User: How can a nanobody cover a patch of hydrophobic strands while also satisfying the charged side chains and exposed backbone in the loops around it? The target is an ectoine hydroxylase-related dioxygenase (phytanoyl-CoA dioxygenase family) from Bacteroidota.

Target sequence: MVKEIFGEKYFVVKSIYFDKPETSNWYVAYHQDLTISVDKKLDVPDFGPWTTKQNQFAVQPPLPILENIYTIRIHLDDTDENNGALKVVPKSHSKGIYRPETIDWKVETEEICNVEKGGIMIMKPLTLHGSNRTTNGKKRRVIHIEFSDMELPEVLQWSERMY

Starting nanobody: EVQLVESGGGLVQPGRSLTLSCAASGFTFSYSLMGWYRQAPGKQRELVAAIVKSAAVYADSVKGRFTISRDNAKNSIYLQMNSLRPEDTALYYCAKLVIDPDRIPVPASDHYWGQGTQVTVSS

Here is the predicted structure of the unmutated complex.
């Protein structure tokens, strides 16, 4: 059965190649990815808070925008718990803004996402995820592509959208 | 039924070029995540390049030398391989990559694979 997530309305909003050393060599606590990259900082209703780094503008959009983003990660190296594999709370992406300090571990579970070289993960930004400290010097190279089917308010543009 | 048929492999000298083709059928091609993988003897199958809509990505070892492209009218993807090296010798597979947000990760066995076309780079 073929699953067709990326129909006509979906477009690329970000494409990143990671040679993942710095941020992946250390413990990353559970979090959701709550921001998008846009072309400028502007006071738009229901958009905020803002972050500005080196002419890059990030903002937390309304929840429906976050709920309609998919991330594809293509692993160029074998990834396991010893070299920074993601850990996730399964299905947490469907629970809205989910503060990690409120996780009830009597209900929620944790899964380590082991991925063979050339393997693919698909994930939504609202999935609670983190990673444990790396225990060796193995590389973790990942290609990261984000997609959305949601247009932004007329005054904002996705900064890295590919038409 | 998904079908993927690779062609264009062969024996070439180092520094030369080849173009691989993959003809696809049995699914909505224009929006599919497609890729080229390769497997050298005794090694794991590895990604070479992938393409979805306008986005193309490459493994480090081929970046700058290989180009993936797609032709939606012909339901085909291509791999232009320039400046070939002996280490590019492998069986090259076309893949239609399955995407399922409820399965993290999707196992390699669930993707659709062609039968492969051999590329041999040798003096």
């Amino acid at each position: 059965m073929v699953k067709e997530i990326f129909g006509e309305k979906y477009f690329v909003v970000k494409s990143i190649y990671f040679d993942k050393p710095e941020t992946s060599n250390w413990y990353v606590a559970y979090h959701q990815d709550l921001t998008i990259s846009v072309d400028k900082k502007l006071d738009v209703p229901d958009f905020g808070p803002w972050t500005t780094k080196q002419n890059q503008f990030a903002v937390q959009p309304p929840l429906p925008i976050l709920e309609n983003i998919y991330t594809i990660r293509i692993h160029l190296d074998d990834t396991d718990e010893n070299n920074g594999a993601l850990k996730v709370v399964p299905k947490s992406h469907s629970k809205g803004i989910y503060r990690p300090e409120t996780i009830d571990w009597k209900v929620e579970t944790e899964e380590i996402c082991n991925v063979e070289k050339g393997g693919i993960m698909i994930m939504k930004p609202l999935t609670l995820h983190g990673s444990n400290r790396t225990t060796n010097g193995k590389k973790r190279r990942v290609i990261h592509i984000e997609f959305s089917d949601m247009e932004l308010p007329e005054v904002l543009q996705w900064s890295e959208r590919m038409y | 039924e998904v079908q993927l048929v690779e062609s264009g492999g062969g024996l070439v000298q180092p520094g030369r070029s080849l173009t691989l083709s993959c003809a696809a059928s049995g699914f909505t091609f224009s929006y599919s995540l497609m890729g080229w993988y390769r497997q050298a003897p005794g090694k794991q199958r590895e990604l070479v390049a992938a393409i979805v809509k306008s986005a193309a990505v490459y493994a480090d070892s081929v970046k700058g030398r290989f180009t993936i492209s797609r032709d939606n009218a012909k339901n085909s993807i291509y791999l232009q391989m320039n400046s070939l090296r002996p280490e590019d010798t492998a069986l090259y597979y076309c893949a239609k990559l399955v995407i399922d947000p409820d399965r993290i990760p999707v196992p390699a066995s669930d993707h659709y694979w062609g039968q492969g076309t051999q590329v041999t780079v040798s003096s």

Model: It needs nonpolar side chains that fit the strands, and partners for any polar groups it takes away from water. All structures and binding outcomes here are computed predictions, not measurements. Numbering runs sequentially along each chain, without an antibody scheme.

User: What does Ser54→Phe in the binder's CDR2 do?

Model: The calculation disfavors it. Ser54 only grazes target Met162 and Tyr163. The phenyl ring rests against Tyr163, but neighboring binder Lys53 loses its packing with target Tyr10, so the bulk may disturb the loop. The starting design remains the current lead.

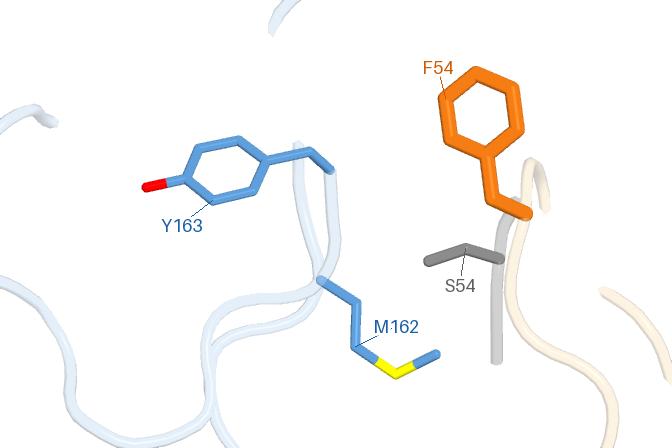
Ser54→Phe near target Met162 and Tyr163, with the old side chain gray, the new one orange and target residues blue. Dashes in these pictures mark polar contacts in a single prediction; only those that persist from model to model count as bonds in the text.

User: What about Ile99→Val with Ile104→Leu in CDR3?

Model: This variant is a better predicted binder and becomes the current lead. Position 99 trades target Ile5 and Phe6 for Ile120 while keeping Ile122, and position 104 moves from target Cys113 and Met121 to Ile122. Binder Val52 also reaches target Ile145. The reshaped side chains may fit the hydrophobic strands better, though neither substitution can be credited alone.

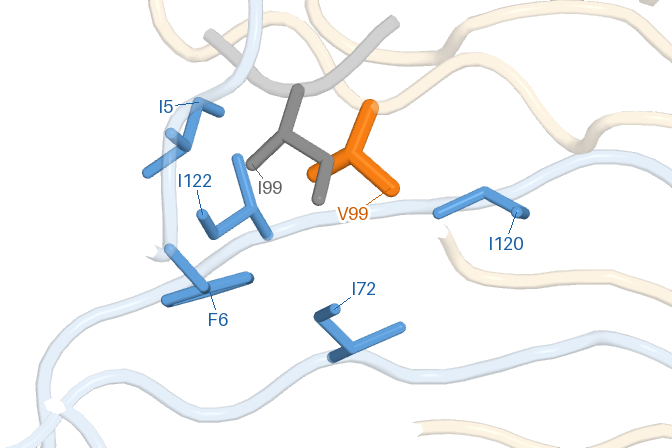
Ile99→Val with target Ile5, Phe6, Ile72, Ile120 and Ile122.

User: And Ser32→Leu with Leu33→Asp in CDR1?

Model: The pair is strongly disfavored by the calculation. Ser32 hydrogen-bonds to target Glu4 and Leu33 lies against target Ile72, whereas neither replacement holds a lasting contact, and the nanobody shifts. Both look mismatched: leucine's side chain cannot hydrogen-bond, and aspartate is costly to bury among hydrocarbons.

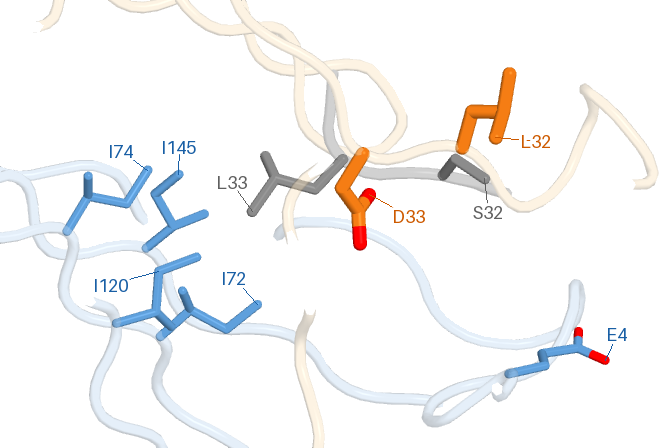
Ser32→Leu and Leu33→Asp with target Glu4, Ile72, Ile74, Ile120 and Ile145.

User: How does Leu33→Glu fare with Lys53→Arg in CDR2?

Model: It gives a far poorer predicted binder. In the current lead, Leu33 meets target Ile72 and Lys53 bonds to the backbone of target Gly7 and Tyr10. The variant cannot be placed reliably, so its contacts are unknown. A charge facing hydrophobic strands is a plausible cause, but arginine may contribute.

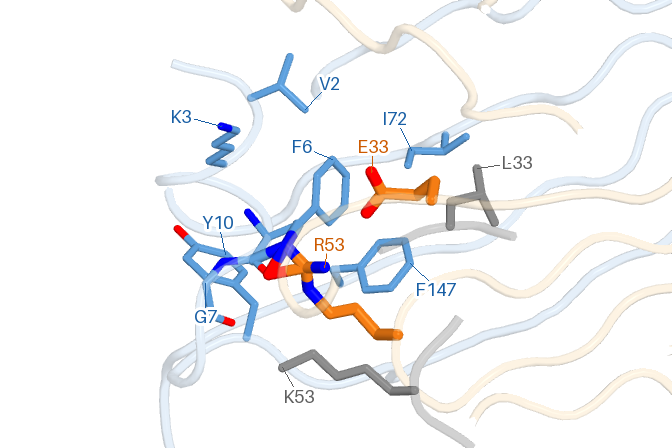
Leu33→Glu and Lys53→Arg with target Phe6, Gly7, Tyr10, Ile72 and Phe147.

User: What if CDR1 takes Tyr31→Val alongside Lys53→Trp?

Model: The calculation disfavors that heavily. Val31 keeps target Gly7 and Glu8 but loses Phe6. Trp53 settles against target Phe6, Tyr10 and Phe147, giving up lysine's backbone hydrogen bonds. Aromatic packing may be a poor replacement for those bonds, although the valine clouds that reading.

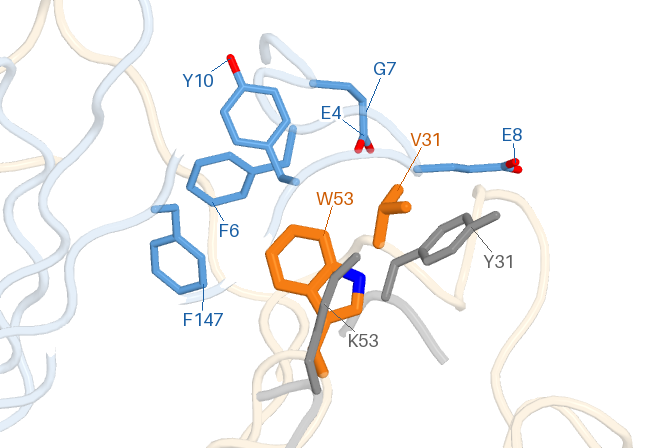
Tyr31→Val and Lys53→Trp with target Phe6, Gly7, Glu8, Tyr10 and Phe147.

User: And Tyr31→Arg with Lys53→Gly?

Model: This is a much poorer predicted binder. Arg31 covers target Phe6, Gly7 and Glu8 as tyrosine does, but glycine has no side chain to reach the target backbone. Binder Leu33 and Val52 also lose target Ile72 and Ile145, respectively. The missing lysine is a likely contributor.

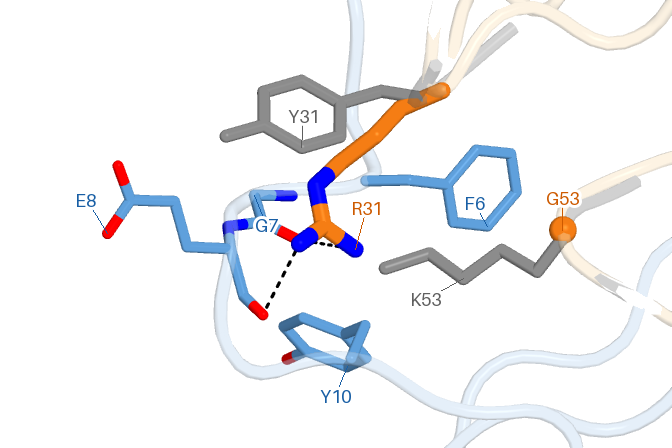
Tyr31→Arg and Lys53→Gly with target Phe6, Gly7, Glu8 and Tyr10.

User: What comes of Tyr31→His plus Ala108→His in CDR3?

Model: The variant is disfavored by the calculation. His31 keeps tyrosine's packing and adds a hydrogen bond to the backbone of target Glu8. His108 retains alanine's contact with target Gly118, adds Glu116 and bonds to the Lys117 backbone. Elsewhere, binder Val52 and Val99 lose target Ile145 and Ile120, respectively, so the polar gains may not repay lost hydrophobic packing.

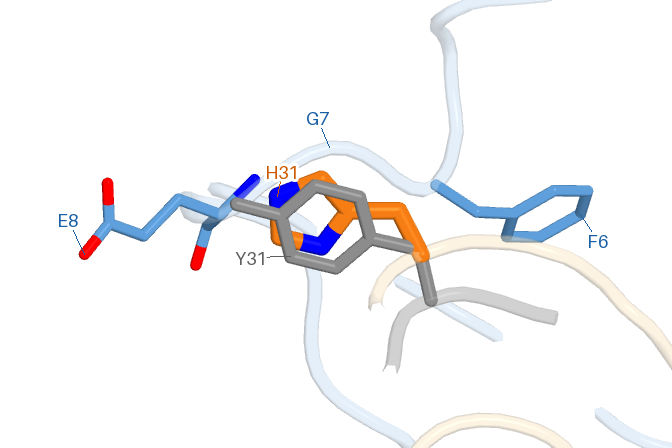
Tyr31→His with target Phe6, Gly7 and Glu8.

User: What about Pro105→Arg in CDR3?

Model: The calculation favors it, and it joins the current lead. Proline touches target Val115. Arginine keeps that contact, adds Cys113, forms a salt bridge with Glu111 and bonds to the Asn114 backbone. Its long stem and charged tip seem suited to this mixed surface. Binder Leu104 also gains target Cys113 and Met121 and pairs its backbone with Ile122, although binder Leu33 and Val99 lose some packing.

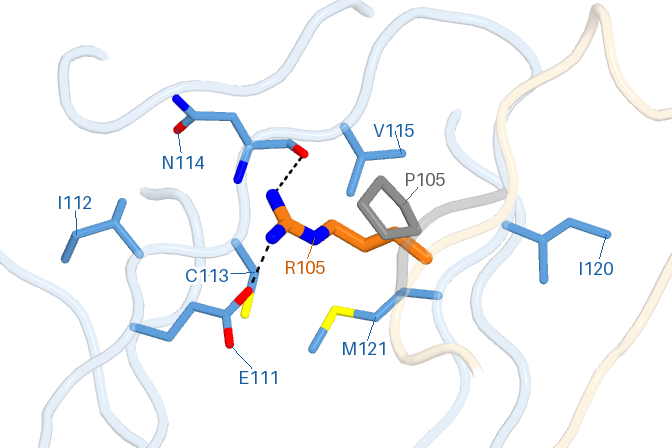
Pro105→Arg with target Glu111, Cys113, Asn114 and Val115.

User: And Tyr58→Asp in CDR2 with Pro101→Glu in CDR3?

Model: Predicted binding is about the same, so neither is kept. Position 58 only brushes the target either way. Glu101 preserves proline's contact with target Ile5 and adds a salt bridge to Lys3 and a hydrogen bond to Tyr70. Losses elsewhere, including binder Ser32's bond to target Glu4, may offset these gains.

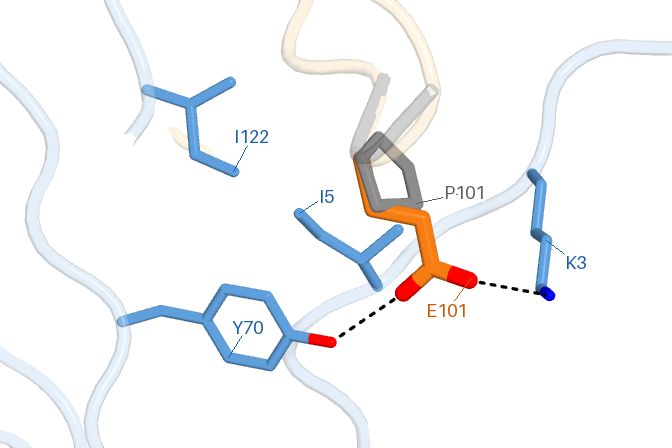
Pro101→Glu with target Lys3, Ile5, Tyr70 and Ile122.

User: How do Lys53→Thr and Ser54→Tyr do together?

Model: They make a poorer predicted binder. Threonine loses lysine's bonds to the backbone of target Gly7, Glu8 and Tyr10, probably because it is too short. Tyr54 leans on target Met162 in place of serine's bond to the Tyr163 backbone. Either loss could matter.

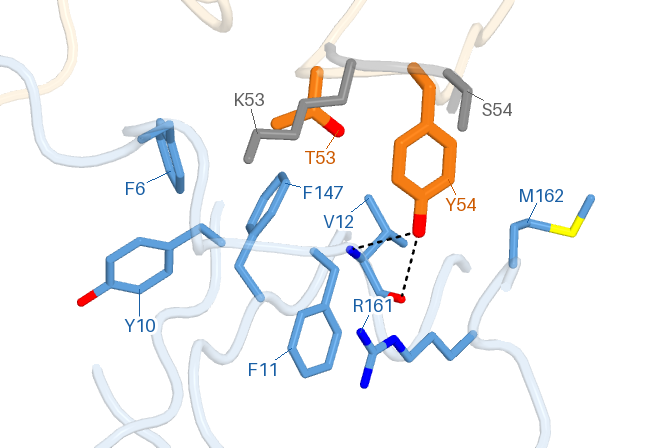
Lys53→Thr and Ser54→Tyr with target Tyr10, Val12, Phe147 and Met162.

User: And Lys53→Gly by itself?

Model: It is disfavored by the calculation. The same bonds to target Gly7, Glu8 and Tyr10 vanish, and glycine makes no stable contact. This isolates position 53 and suggests that lysine's amine helps anchor the binder to that loop's carbonyls.

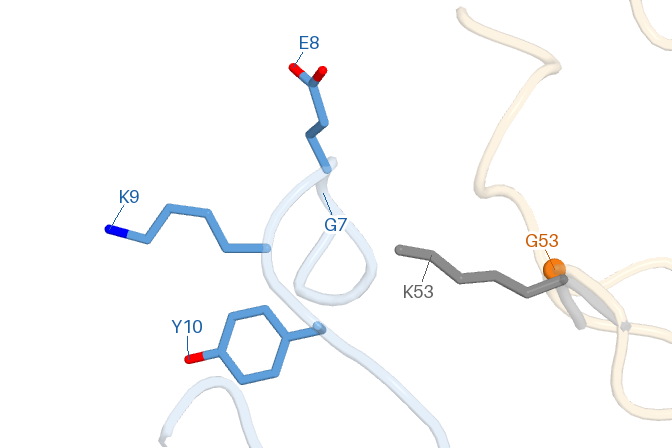
Lys53→Gly with target Gly7, Glu8, Lys9 and Tyr10.

User: What does Tyr31→Asn do alone?

Model: The calculation shows no real preference, and the current lead keeps tyrosine. Asparagine still meets target Phe6 and Gly7 while losing Glu8, so an aromatic ring appears dispensable here.

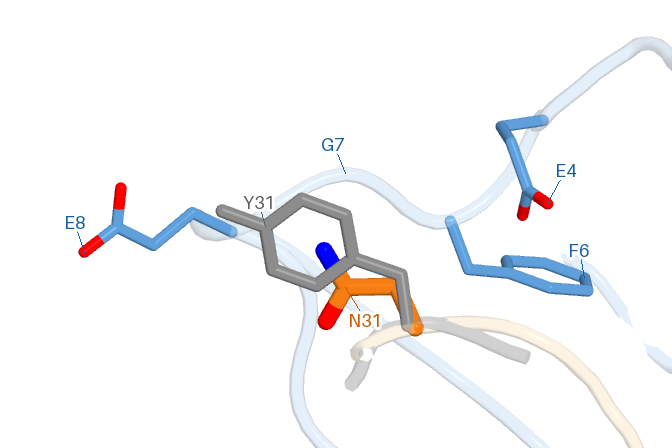
Tyr31→Asn with target Glu4, Phe6, Gly7 and Glu8.

User: What about Val57→Phe in CDR2 with Val106→Trp in CDR3?

Model: This variant is favored by the calculation and becomes the current lead. Phe57 keeps valine's contacts with target Ile143 and Ile145 and extends to Ser15. Position 106 pairs its backbone with target Ile120 before and after, and binder Leu33 gains target Ile74. Fuller coverage of the strands is a plausible reason, but the two substitutions' effects cannot be separated.

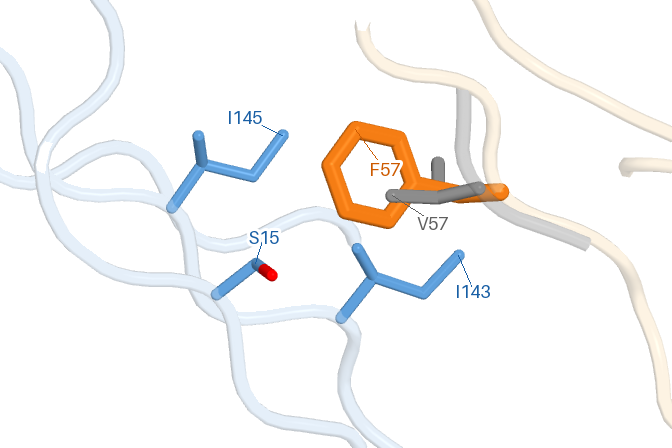
Val57→Phe with target Ser15, Ile143 and Ile145.

User: And Arg105→Lys with Pro107→Tyr in CDR3?

Model: The result is a far poorer predicted binder. Lys105 holds target Asn114 and Val115 but loses the Glu111 salt bridge and the packing with Cys113 and Met121. Tyr107 meets target Glu116, whereas proline only skims Gly119. Positive charge alone may be insufficient at 105, and removing proline may also loosen the loop.

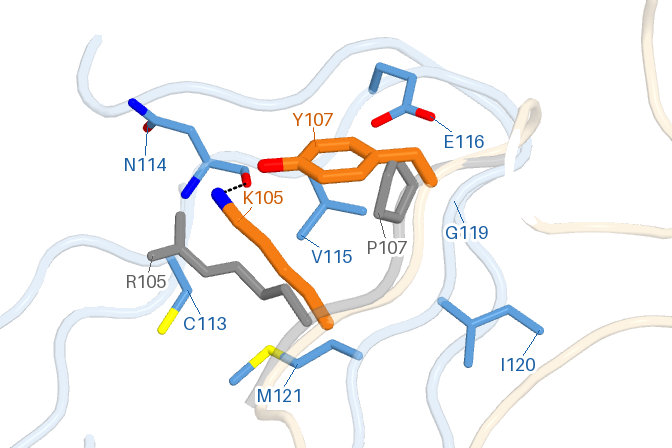
Arg105→Lys and Pro107→Tyr with target Cys113, Asn114, Val115, Glu116, Gly119 and Met121.

User: How about Arg103→Tyr with Leu104→Val in the same loop?

Model: The calculation disfavors them. Either residue at 103 hardly reaches target Ile122. Val104 keeps target Met121 and the backbone bond to Ile122 but loses Cys113, which suggests that leucine's reach is useful, though position 103 may share the blame.

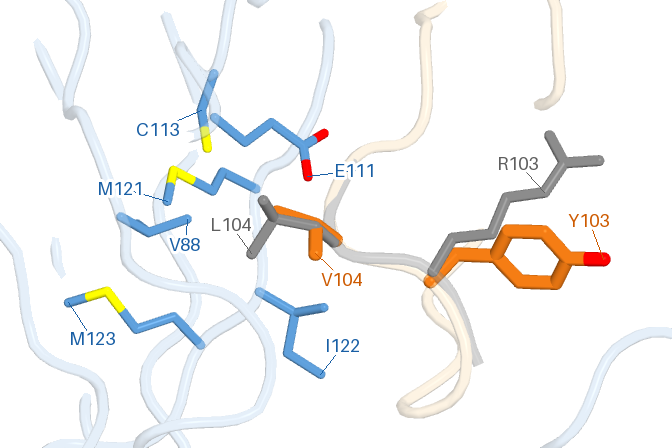
Arg103→Tyr and Leu104→Val with target Cys113, Met121 and Ile122.

User: And Leu33→Val with Pro101→Leu?

Model: That is a poorer predicted binder. Leu33 sits against target Ile74, while the shorter valine only grazes Ile72 and Ile74. Leu101 keeps target Tyr70 but exchanges Ile5 for Ile122. Both positions stay nonpolar, so the cost probably lies in fit or loop shape.

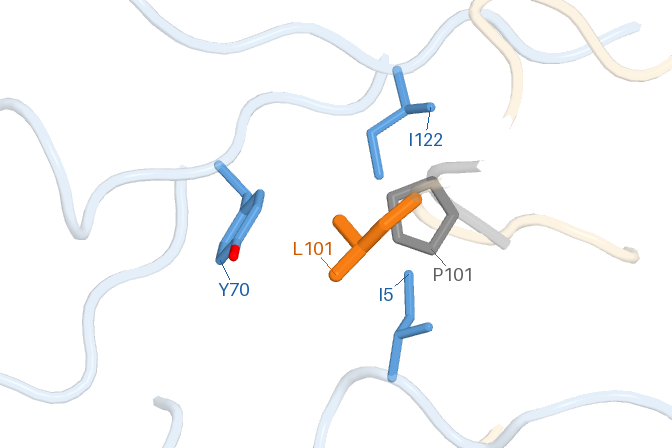
Pro101→Leu with target Ile5, Tyr70 and Ile122.

User: Which design comes out best overall?

Model: The current lead, carrying Val57→Phe, Ile99→Val, Ile104→Leu, Pro105→Arg and Val106→Trp. It is a far better predicted binder than the start, and its interface is modelled with confidence.

Final sequence: EVQLVESGGGLVQPGRSLTLSCAASGFTFSYSLMGWYRQAPGKQRELVAAIVKSAAFYADSVKGRFTISRDNAKNSIYLQMNSLRPEDTALYYCAKLVVDPDRLRWPASDHYWGQGTQVTVSS

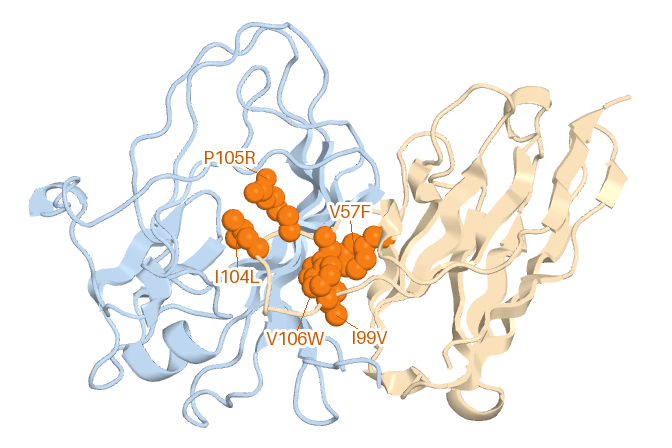
The final complex, with the target pale blue, the binder pale orange and side chains that differ from the start as orange spheres.

User: So what does this target want from a binder?

Model: The predictions favor nonpolar side chains over the strands: binder Leu33 and Leu97 on target Ile74, Val99 on target Ile72, Val52 on target Phe147, and Phe57 on target Ile143 and Ile145. In CDR3, Leu104 and Trp106 pair their backbones with target Ile122 and Ile120, respectively.

Around that core, they favor long, basic side chains at two binder positions, each supported by a single substitution. Lys53 bonds to the backbone of target Gly7, Glu8 and Tyr10, and Arg105 combines packing with a salt bridge to target Glu111. Binder position 31 tolerates asparagine, and 58 and 101 together tolerate acids.

The predictions argue against replacing Lys53 or putting a bulky aromatic at binder position 54. On the less certain evidence of paired substitutions, they also discourage acids at 33, shortening Leu33 or Leu104, and exchanging Arg105 for lysine. Added contacts often bring no predicted gain when existing hydrogen bonds or packing are lost in return.